How do you grip a helical surface that offers greasy side chains but few polar anchors? The site here, on a PA2169 family four-helix-bundle protein from a Xanthomonadales bacterium, is largely aromatic and aliphatic, with a scattering of polar groups. A binder has to cover the oily parts without stranding anything that would rather be in water.

The target sequence: MSDSNTSNLADIVQVARDSAEFYDHARKEVTNPIIQNLFARMAASKRRLIEALSTRILLEGEQPPESGTWLGGLRQFYADAKAMVASNDEAVYVSQLEETEDRVMEQLEKALEDIQDPAVRTSVLTVMPDARASHDEMRRLKQQLAA

The starting design, a 79-residue minibinder: ESFLDRLFRKYPHMRGYFSFFEHMLPIAIKKGKGDKFLKLYVKALRKEAEKLSPEDRKELEEYLKEERKEIKKEIREAQ

Folding the sequences together gives this model.
Amino acid sequence: MSDSNTSNLADIVQVARDSAEFYDHARKEVTNPIIQNLFARMAASKRRLIEALSTRILLEGEQPPESGTWLGGLRQFYADAKAMVASNDEAVYVSQLEETEDRVMEQLEKALEDIQDPAVRTSVLTVMPDARASHDEMRRLKQQLAA
Amino acid sequence: ESFLDRLFRKYPHMRGYFSFFEHMLPIAIKKGKGDKFLKLYVKALRKEAEKLSPEDRKELEEYLKEERKEIKKEIREAQ
């Protein structure tokens, strides 16, 4: 049976790839160098998570997702909207990126509820501090920019 | 279970279209671009809908028909 442990990890990797690619896109669109640097750090954070969990998937004898496929059309929609409204509103990008962090955290928490294998659980627990820090930082920034 | 809940469960990437539109719509309205932005949104969703199952695509089209009416009303009222 393709076990749910690998499926849970694959789901995390997939949303994390989408998040990392979105951070890269947003970094090119914003102009504040502090925000650009933050997005670069967050993309790196998502890629460390992807690498750790993909390694675990490989150790389980499975193939990890190698691409995020969801963002092509969405990226075009963002570009078209920006061209139409002429907005580089950091708050909009931060809000959207914080939502991707919500998805990553939801998948990590679901995995900890569902996964029974101790080695696989340890892989998830090992990435949790970095993932939670990224999520908390983006949530805090979102709240600051919404004020 | 609402249609959007099912849609986002089956196609998680669709959530970004809806949430981005929600956040950007007030900005577009302030710039007098509300109607144009609504058309852009519907067009982007219809293009993405080509990747959905025929049944889900049909259901999304029906949802958009009603959502579009409500959003047009909102744009008119916000001036």
């Amino acid at each position: 049976m393709s076990d749910s442990n690998t499926s849970n990890l694959a789901d995390i990797v997939q949303v994390a790839r989408d998040s990392a690619e979105f951070y890269d896109h947003a970094r090119k669109e914003v102009t504040n160098p502090i925000i650009q640097n933050l997005f670069a750090r967050m993309a790196a954070s998502k890629r460390r998570l992807i690498e750790a969990l993909s390694t675990r998937i490989l150790l389980e004898g499975e193939q990890p997702p190698e691409s995020g496929t969801w963002l092509g059309g969405l990226r075009q929609f963002y570009a078209d909207a920006k061209a139409m409204v002429a907005s580089n509103d950091e708050a909009v990008y931060v809000s959207q990126l914080e939502e991707t962090e919500d998805r990553v955290m939801e998948q990590l928490e679901k995995a900890l509820e569902d996964i029974q294998d101790p080695a696989v659980r340890t892989s998830v627990l090992t990435v949790m501090p970095d993932a939670r820090a990224s999520h908390d930082e983006m949530r805090r920034l979102k709240q600051q920019l919404a004020a | 279970e609402s249609f959007l809940d099912r849609l986002f469960r089956k196609y998680p990437h669709m959530r970004g279209y809806f949430s981005f539109f929600e956040h950007m719509l007030p900005i577009a309205i302030k710039k007098g671009k509300g109607d144009k932005f609504l058309k852009l949104y519907v067009k982007a969703l219809r293009k993405e809908a080509e990747k959905l199952s025929p049944e889900d695509r049909k259901e999304l089209e029906e949802y958009l028909k009603e959502e579009r009416k409500e959003i047009k009303k909102e744009i008119r009222e916000a001036q």

All structures and changes in binding described here come from computation, and none has been measured. The binder meets the target with its second and third helices, which close around the target's Phe77. Each round makes swaps in the binder, starting from the best design so far, and is judged against that design.

Problem: What does Tyr17Arg + Lys36Ala + Leu40Phe do? Tyr17 lies against the target's Gly73, Leu74 and Phe77 and hydrogen-bonds to the Leu74 backbone. Lys36 touches target Met84, and Leu40 covers Phe77, Asp80, Ala81 and Met84.

Solution: Predicted affinity is lower, and the starting design stays. The model cannot place the variant with confidence. A charge in place of a well-packed ring, or extra bulk at position 40, could be responsible, but the swaps cannot be separated.

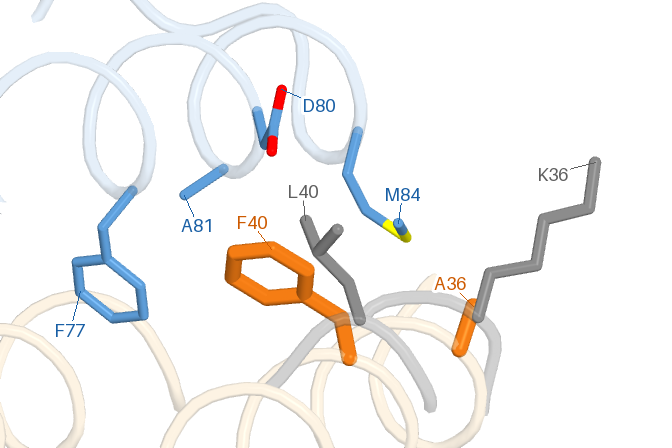
Leu40Phe and Lys36Ala near target Phe77, Asp80, Ala81 and Met84, with old side chains in gray, new ones in orange and target residues in blue. In every panel, a dashed line is a polar contact in that particular model; the text goes by what most predictions agree on, which may be fewer bonds.

Problem: How does His13Glu + His23Arg + Ala44Arg fare? On the second helix, His13 rests on the target's Trp70 and His23 hydrogen-bonds to its Ser95. Ala44, on the third, touches target Phe77.

Solution: The combination is predicted to be beneficial and becomes the best design so far. Arg44 still meets Phe77, and adds a hydrogen bond to target Gln76 and a salt bridge to Asp80. Glu13 stays on Trp70, while Arg23 has no lasting partner. The binder also shifts, bringing its Met14 and Lys51 onto Trp70 and taking its Arg15 away from the target's like-charged Arg103. Arginine's long stem and charged tip plausibly suit an aromatic ring bordered by an acid, though the credit belongs to the whole set.

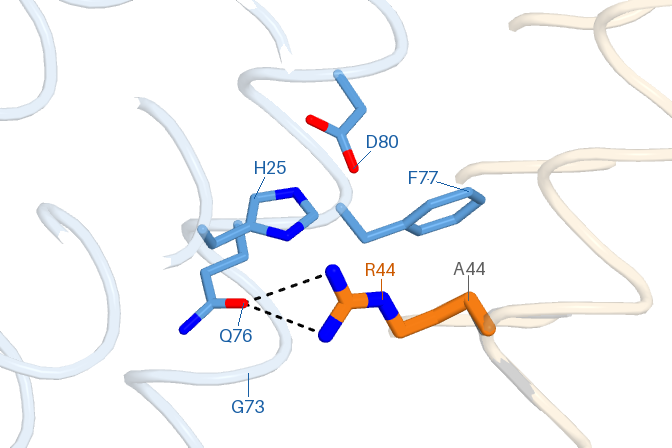
Ala44Arg near target Gly73, Gln76, Phe77 and Asp80, with the old binder overlaid on the new pose.

Problem: What comes of Glu48Tyr? Glu48, on the third helix, only grazes the target's Trp70 and Gly73.

Solution: Predicted affinity drops, so Glu48 stays. The tyrosine does pack against both residues and hydrogen-bonds to the Gly73 backbone, while farther away the binder's Met24 leaves target Val85. The contacts offer no clear explanation, and a better-looking local fit evidently need not improve the whole.

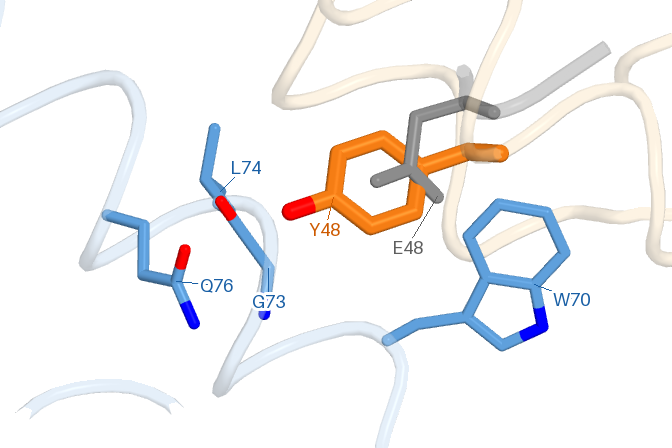
Glu48Tyr beside target Trp70, Gly73, Leu74 and Gln76.

Problem: What about Met14Gln + Lys36Glu + Tyr41Leu + Arg44Glu? Met14 touches the target's Trp70, Lys36 its Met84 and Tyr41 its Phe77. Arg44 engages target Gln76, Phe77 and Asp80.

Solution: This set is predicted to be strongly deleterious and is dropped. No reliable pose emerges. Glu44 would put a negative charge beside the target's Asp80, a likely cost, although losing the Tyr41 ring may matter too.

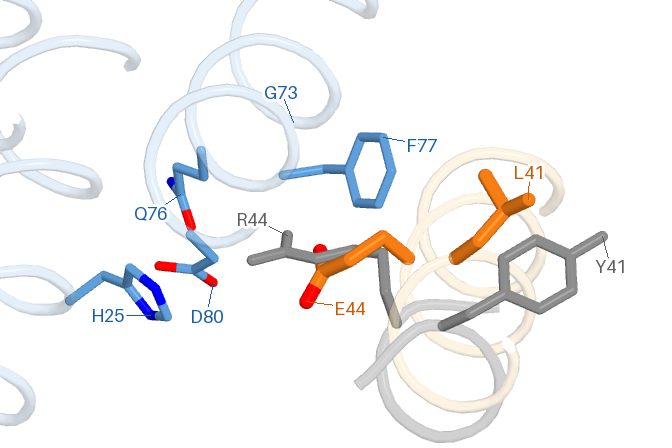
Arg44Glu and Tyr41Leu near target Gln76, Phe77 and Asp80.

Problem: Where does Met14Ala + Tyr17Phe + Met24Leu + Lys33Glu lead? Met14 sits on target Trp70, and Tyr17 both packs on the target and bonds to its Leu74 backbone. Met24 covers target Ala81 and Val85, and Lys33 touches Met84.

Solution: Predicted affinity is far lower, and nothing is kept. The binder's position becomes uncertain. Phenylalanine lacks the hydroxyl for a backbone hydrogen bond and alanine has little reach, so either could contribute.

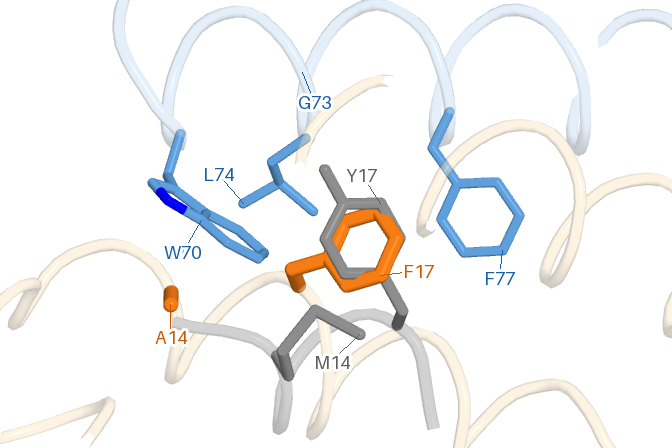
Tyr17Phe and Met14Ala with target Trp70, Gly73, Leu74 and Phe77.

Problem: How does the design respond to Glu13Arg + Ala28Gln + Lys36Trp + Phe37Tyr? Glu13 touches the target's Trp70, Ala28 brushes its Met84 and Val85, and Lys36 meets Met84. Phe37 nestles against target Phe77, Ala81 and Met84.

Solution: The swaps are predicted to be highly deleterious and are discarded. The model finds no trustworthy arrangement. Three of them enlarge side chains around Met84, so crowding is possible, as is a penalty for burying the Tyr37 hydroxyl.

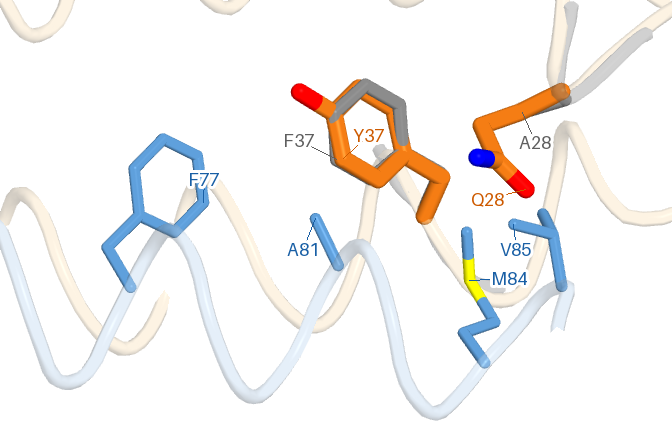
Phe37Tyr and Ala28Gln near target Phe77, Ala81, Met84 and Val85, with the variant overlaid on the earlier pose.

Problem: What is the effect of Gly16Lys? Gly16, in the second helix, makes only glancing contact with the target's Leu74 and Tyr78.

Solution: Predicted affinity is higher, and Lys16 is carried forward. It packs on Leu74, and the binder's Tyr17 and Glu48 now settle against target Trp70. Lysine's hydrocarbon stem can cover a leucine while its charge stays in water. Replacing a flexible glycine may also steady the helix.

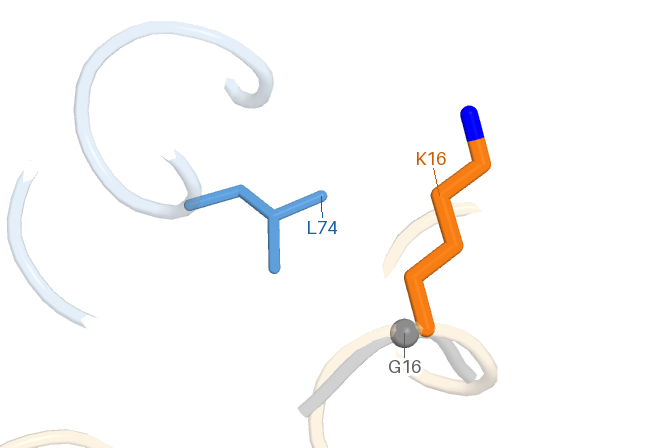
Gly16Lys next to target Leu74.

Problem: And Lys51His? Lys51, late in the third helix, lies against the target's Trp70.

Solution: The swap is predicted to be deleterious, so lysine remains. Histidine still touches Trp70, but the binder's Glu48 no longer does, although Leu40 picks up target Met84. A short, stiff ring may fit this edge less well than a long, flexible chain.

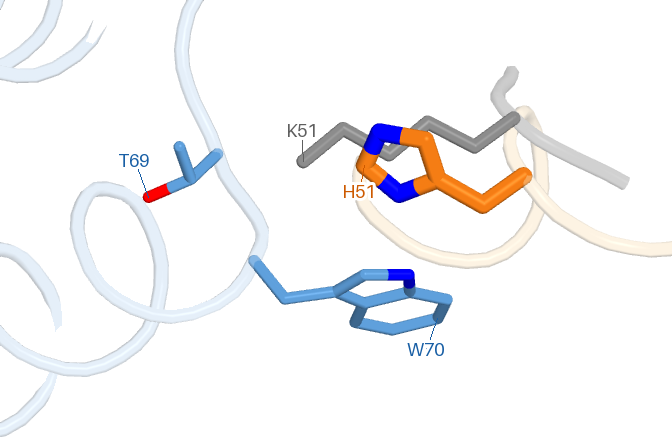
Lys51His beside target Thr69 and Trp70.

Problem: What follows from Tyr17Leu + Phe20Met + Arg44Leu? Tyr17 now hydrogen-bonds to the backbone of target Trp70 and Leu74, besides packing there. Phe20 covers target Phe77, Tyr78 and Ala81, and Arg44 spans Gln76, Phe77 and Asp80.

Solution: Predicted affinity falls steeply, and the variant is set aside. There is no dependable pose to inspect. Neither leucine can supply the polar bonds of the residue it replaces, which may explain the loss.

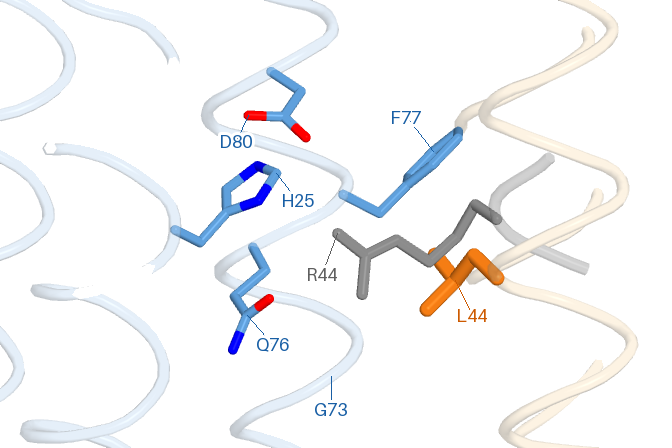
Arg44Leu near target Gly73, Gln76, Phe77 and Asp80.

Problem: What does Phe20Met do alone? The Phe20 ring sits among the target's Phe77, Tyr78 and Ala81.

Solution: It is predicted to be neutral, and Phe20 stays for now. Methionine keeps Phe77 and Tyr78 and trades Ala81 for Leu74. This spot seems to accept a flexible hydrophobic chain as readily as a ring, which points to the two leucines as the trouble in the previous round.

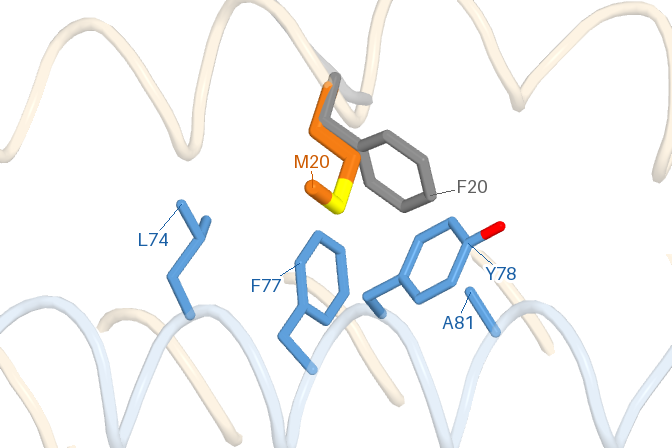
Phe20Met among target Leu74, Phe77, Tyr78 and Ala81.

Problem: How does Glu1Met + Met24Leu + Arg44Phe + Arg68Lys turn out? Glu1 and Arg68 have no regular contact with the target. Met24 covers its Ala81 and Val85, while Arg44 lies on its Phe77 and bonds to Gln76 and Asp80.

Solution: Predicted affinity is much lower, and the set is rejected. Leu24 keeps the same partners, and the swaps at 1 and 68 stay off the interface. Phe44 packs on target Leu74 and Phe77 but makes neither polar bond. The binder moves, pulling its Glu13 and Met14 off Trp70 and its Lys16 off Leu74. Losing the arginine is the likeliest cause, though it is not isolated.

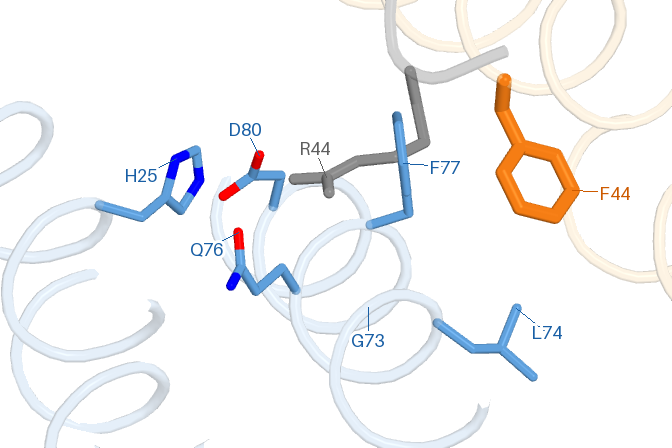
Arg44Phe with target Leu74, Gln76, Phe77 and Asp80.

Problem: What happens with Lys33Ser + Arg44Val + Lys47Phe? Lys33 touches the target's Met84 and hydrogen-bonds to its backbone. Arg44 holds target Gln76, Phe77 and Asp80, and Lys47 skims Gln76.

Solution: Together they are predicted to be severely deleterious, and none is retained. The model leaves the complex unresolved. Serine and valine are probably too short to replace the lost bonds. Every set that removes Arg44 has done badly, though always with other swaps present.

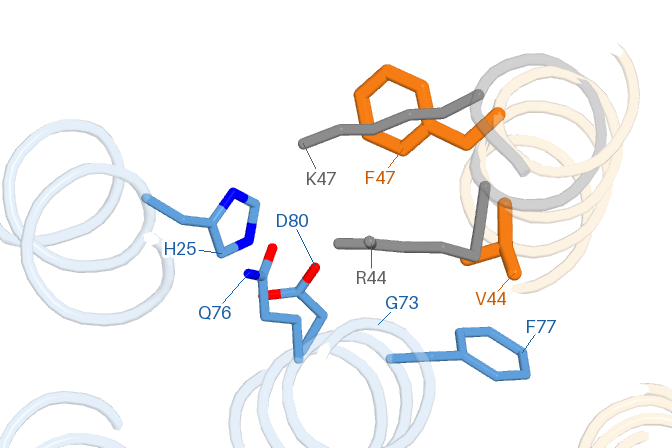
Arg44Val and Lys47Phe near target Gln76, Phe77 and Asp80, with the variant overlaid on the earlier pose.

Problem: What does Leu40Ala change? Leu40, midway along the third helix, presses on the target's Phe77 and Asp80.

Solution: Predicted affinity is far lower, so leucine stays. Alanine hardly reaches Phe77 or Met84. The binder's Lys33 also loses its hold on target Met84, and Met24 leaves Val85. Leucine's bulk appears to fill a central space and support the packing around it.

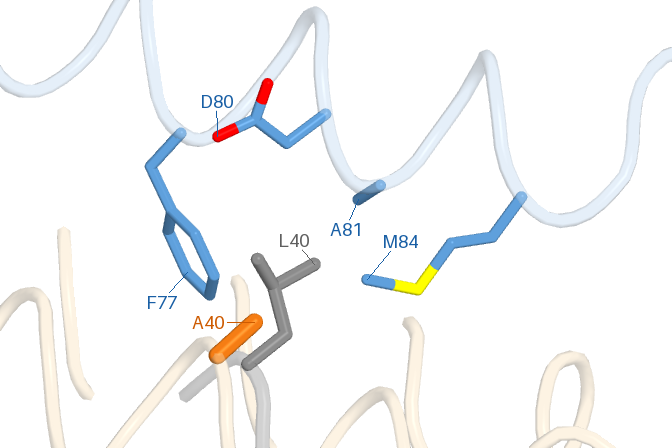
Leu40Ala facing target Phe77, Asp80, Ala81 and Met84.

Problem: What results from Glu13Arg + Phe20Tyr + Ala28Trp + Lys33Asn? Glu13 meets target Trp70, and Phe20 covers Phe77, Tyr78 and Ala81. Ala28 lightly touches target Met84 and Val85, and Lys33 bonds to the Met84 backbone.

Solution: The prediction is strongly deleterious, and the best design so far stands. No convincing pose is found. Tryptophan may not fit at 28, or a hydroxyl may be unwelcome at 20. Glu13Arg has also appeared in a poor set before, so blame remains unclear.

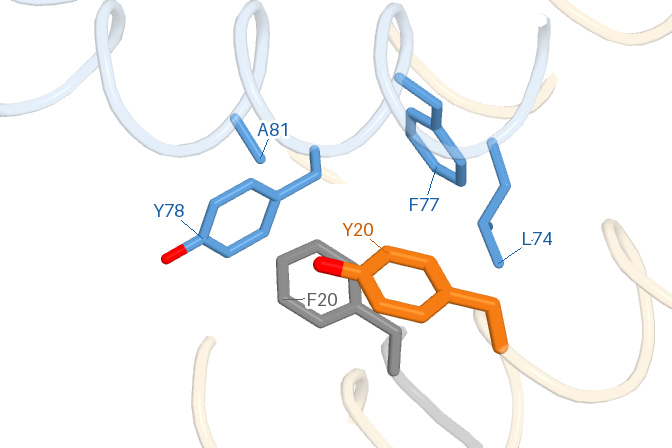
Phe20Tyr among target Leu74, Phe77, Tyr78 and Ala81.

Problem: What does Ser19Thr + Phe20Met + Lys36Asp + Leu52Phe bring? Ser19 now has no stable target partner, and Phe20 covers the target's Phe77, Tyr78 and Ala81. Lys36 touches target Met84, and Leu52, in a loop, grazes Trp70.

Solution: Predicted affinity is higher, and all four swaps are carried forward. Met20 again meets Leu74, Phe77 and Tyr78, Asp36 stays on Met84, and neither Thr19 nor Phe52 holds a contact. The binder's Ile27 gains target Val85 and Leu40 gains Met84, while Met14 and Tyr17 leave Trp70. Since Phe20Met alone is neutral, the gain presumably needs at least one companion, but the contacts do not show which.

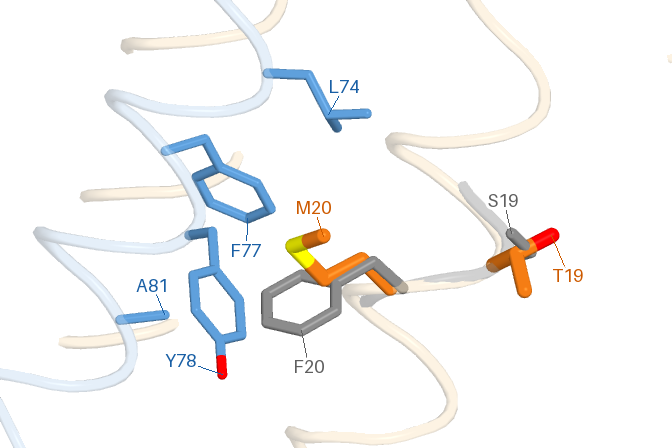
Phe20Met and Ser19Thr near target Leu74, Phe77, Tyr78 and Ala81.

Problem: How does Ile27Glu play out? Ile27, on the second helix, packs against the target's Val85.

Solution: The swap is predicted to be beneficial and is kept. Glutamate only brushes Val85, but the binder's Met24 gains target Tyr78 and Lys82, and its Lys31 hydrogen-bonds to the Val85 backbone. Removing a branched side chain at the rim may let its neighbours seat better.

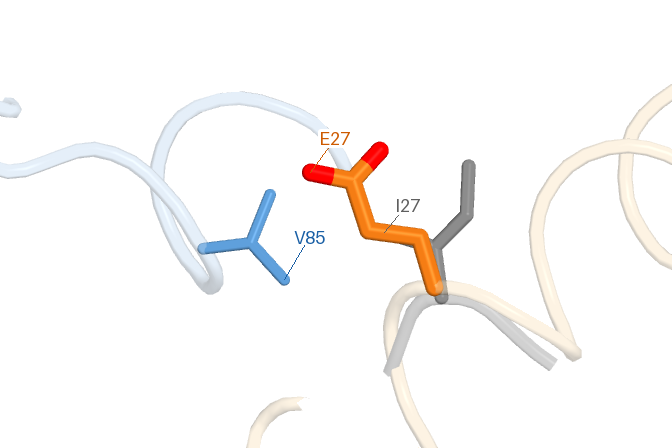
Ile27Glu beside target Val85.

That design is the best overall, with a confidently modelled interface and a predicted affinity far higher than at the start. It carries His13Glu + Gly16Lys + Ser19Thr + Phe20Met + His23Arg + Ile27Glu + Lys36Asp + Ala44Arg + Leu52Phe.

The final sequence: ESFLDRLFRKYPEMRKYFTMFERMLPEAIKKGKGDDFLKLYVKRLRKEAEKFSPEDRKELEEYLKEERKEIKKEIREAQ

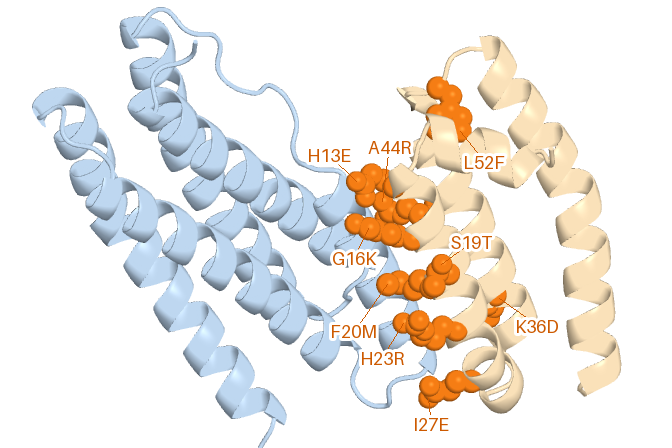
The final complex, with the target in pale blue, the binder in pale orange and side chains that differ from the start as orange spheres.

So what does this target want? The predictions favor a hydrophobic collar around its Phe77, made from the binder's Tyr17, Phe37, Leu40 and Tyr41 and either methionine or phenylalanine at 20. The need for bulk at 40 has the most direct support. They also favor polar groups that reach specific partners: Tyr17 to the target backbone at Gly73 and Leu74, and Arg44 to Gln76 and Asp80, although the evidence for both comes from combined swaps.

At the edges, the predictions favor long, flexible side chains, with Lys16 on the target's Leu74, Lys51 on its Trp70, Met24 across its Tyr78, Ala81 and Lys82, and glutamate over isoleucine at 27. They argue against shrinking Leu40 to alanine, putting tyrosine at 48 or histidine at 51, and, less certainly, removing the polar tips at 17 and 44 or crowding the space around the target's Met84.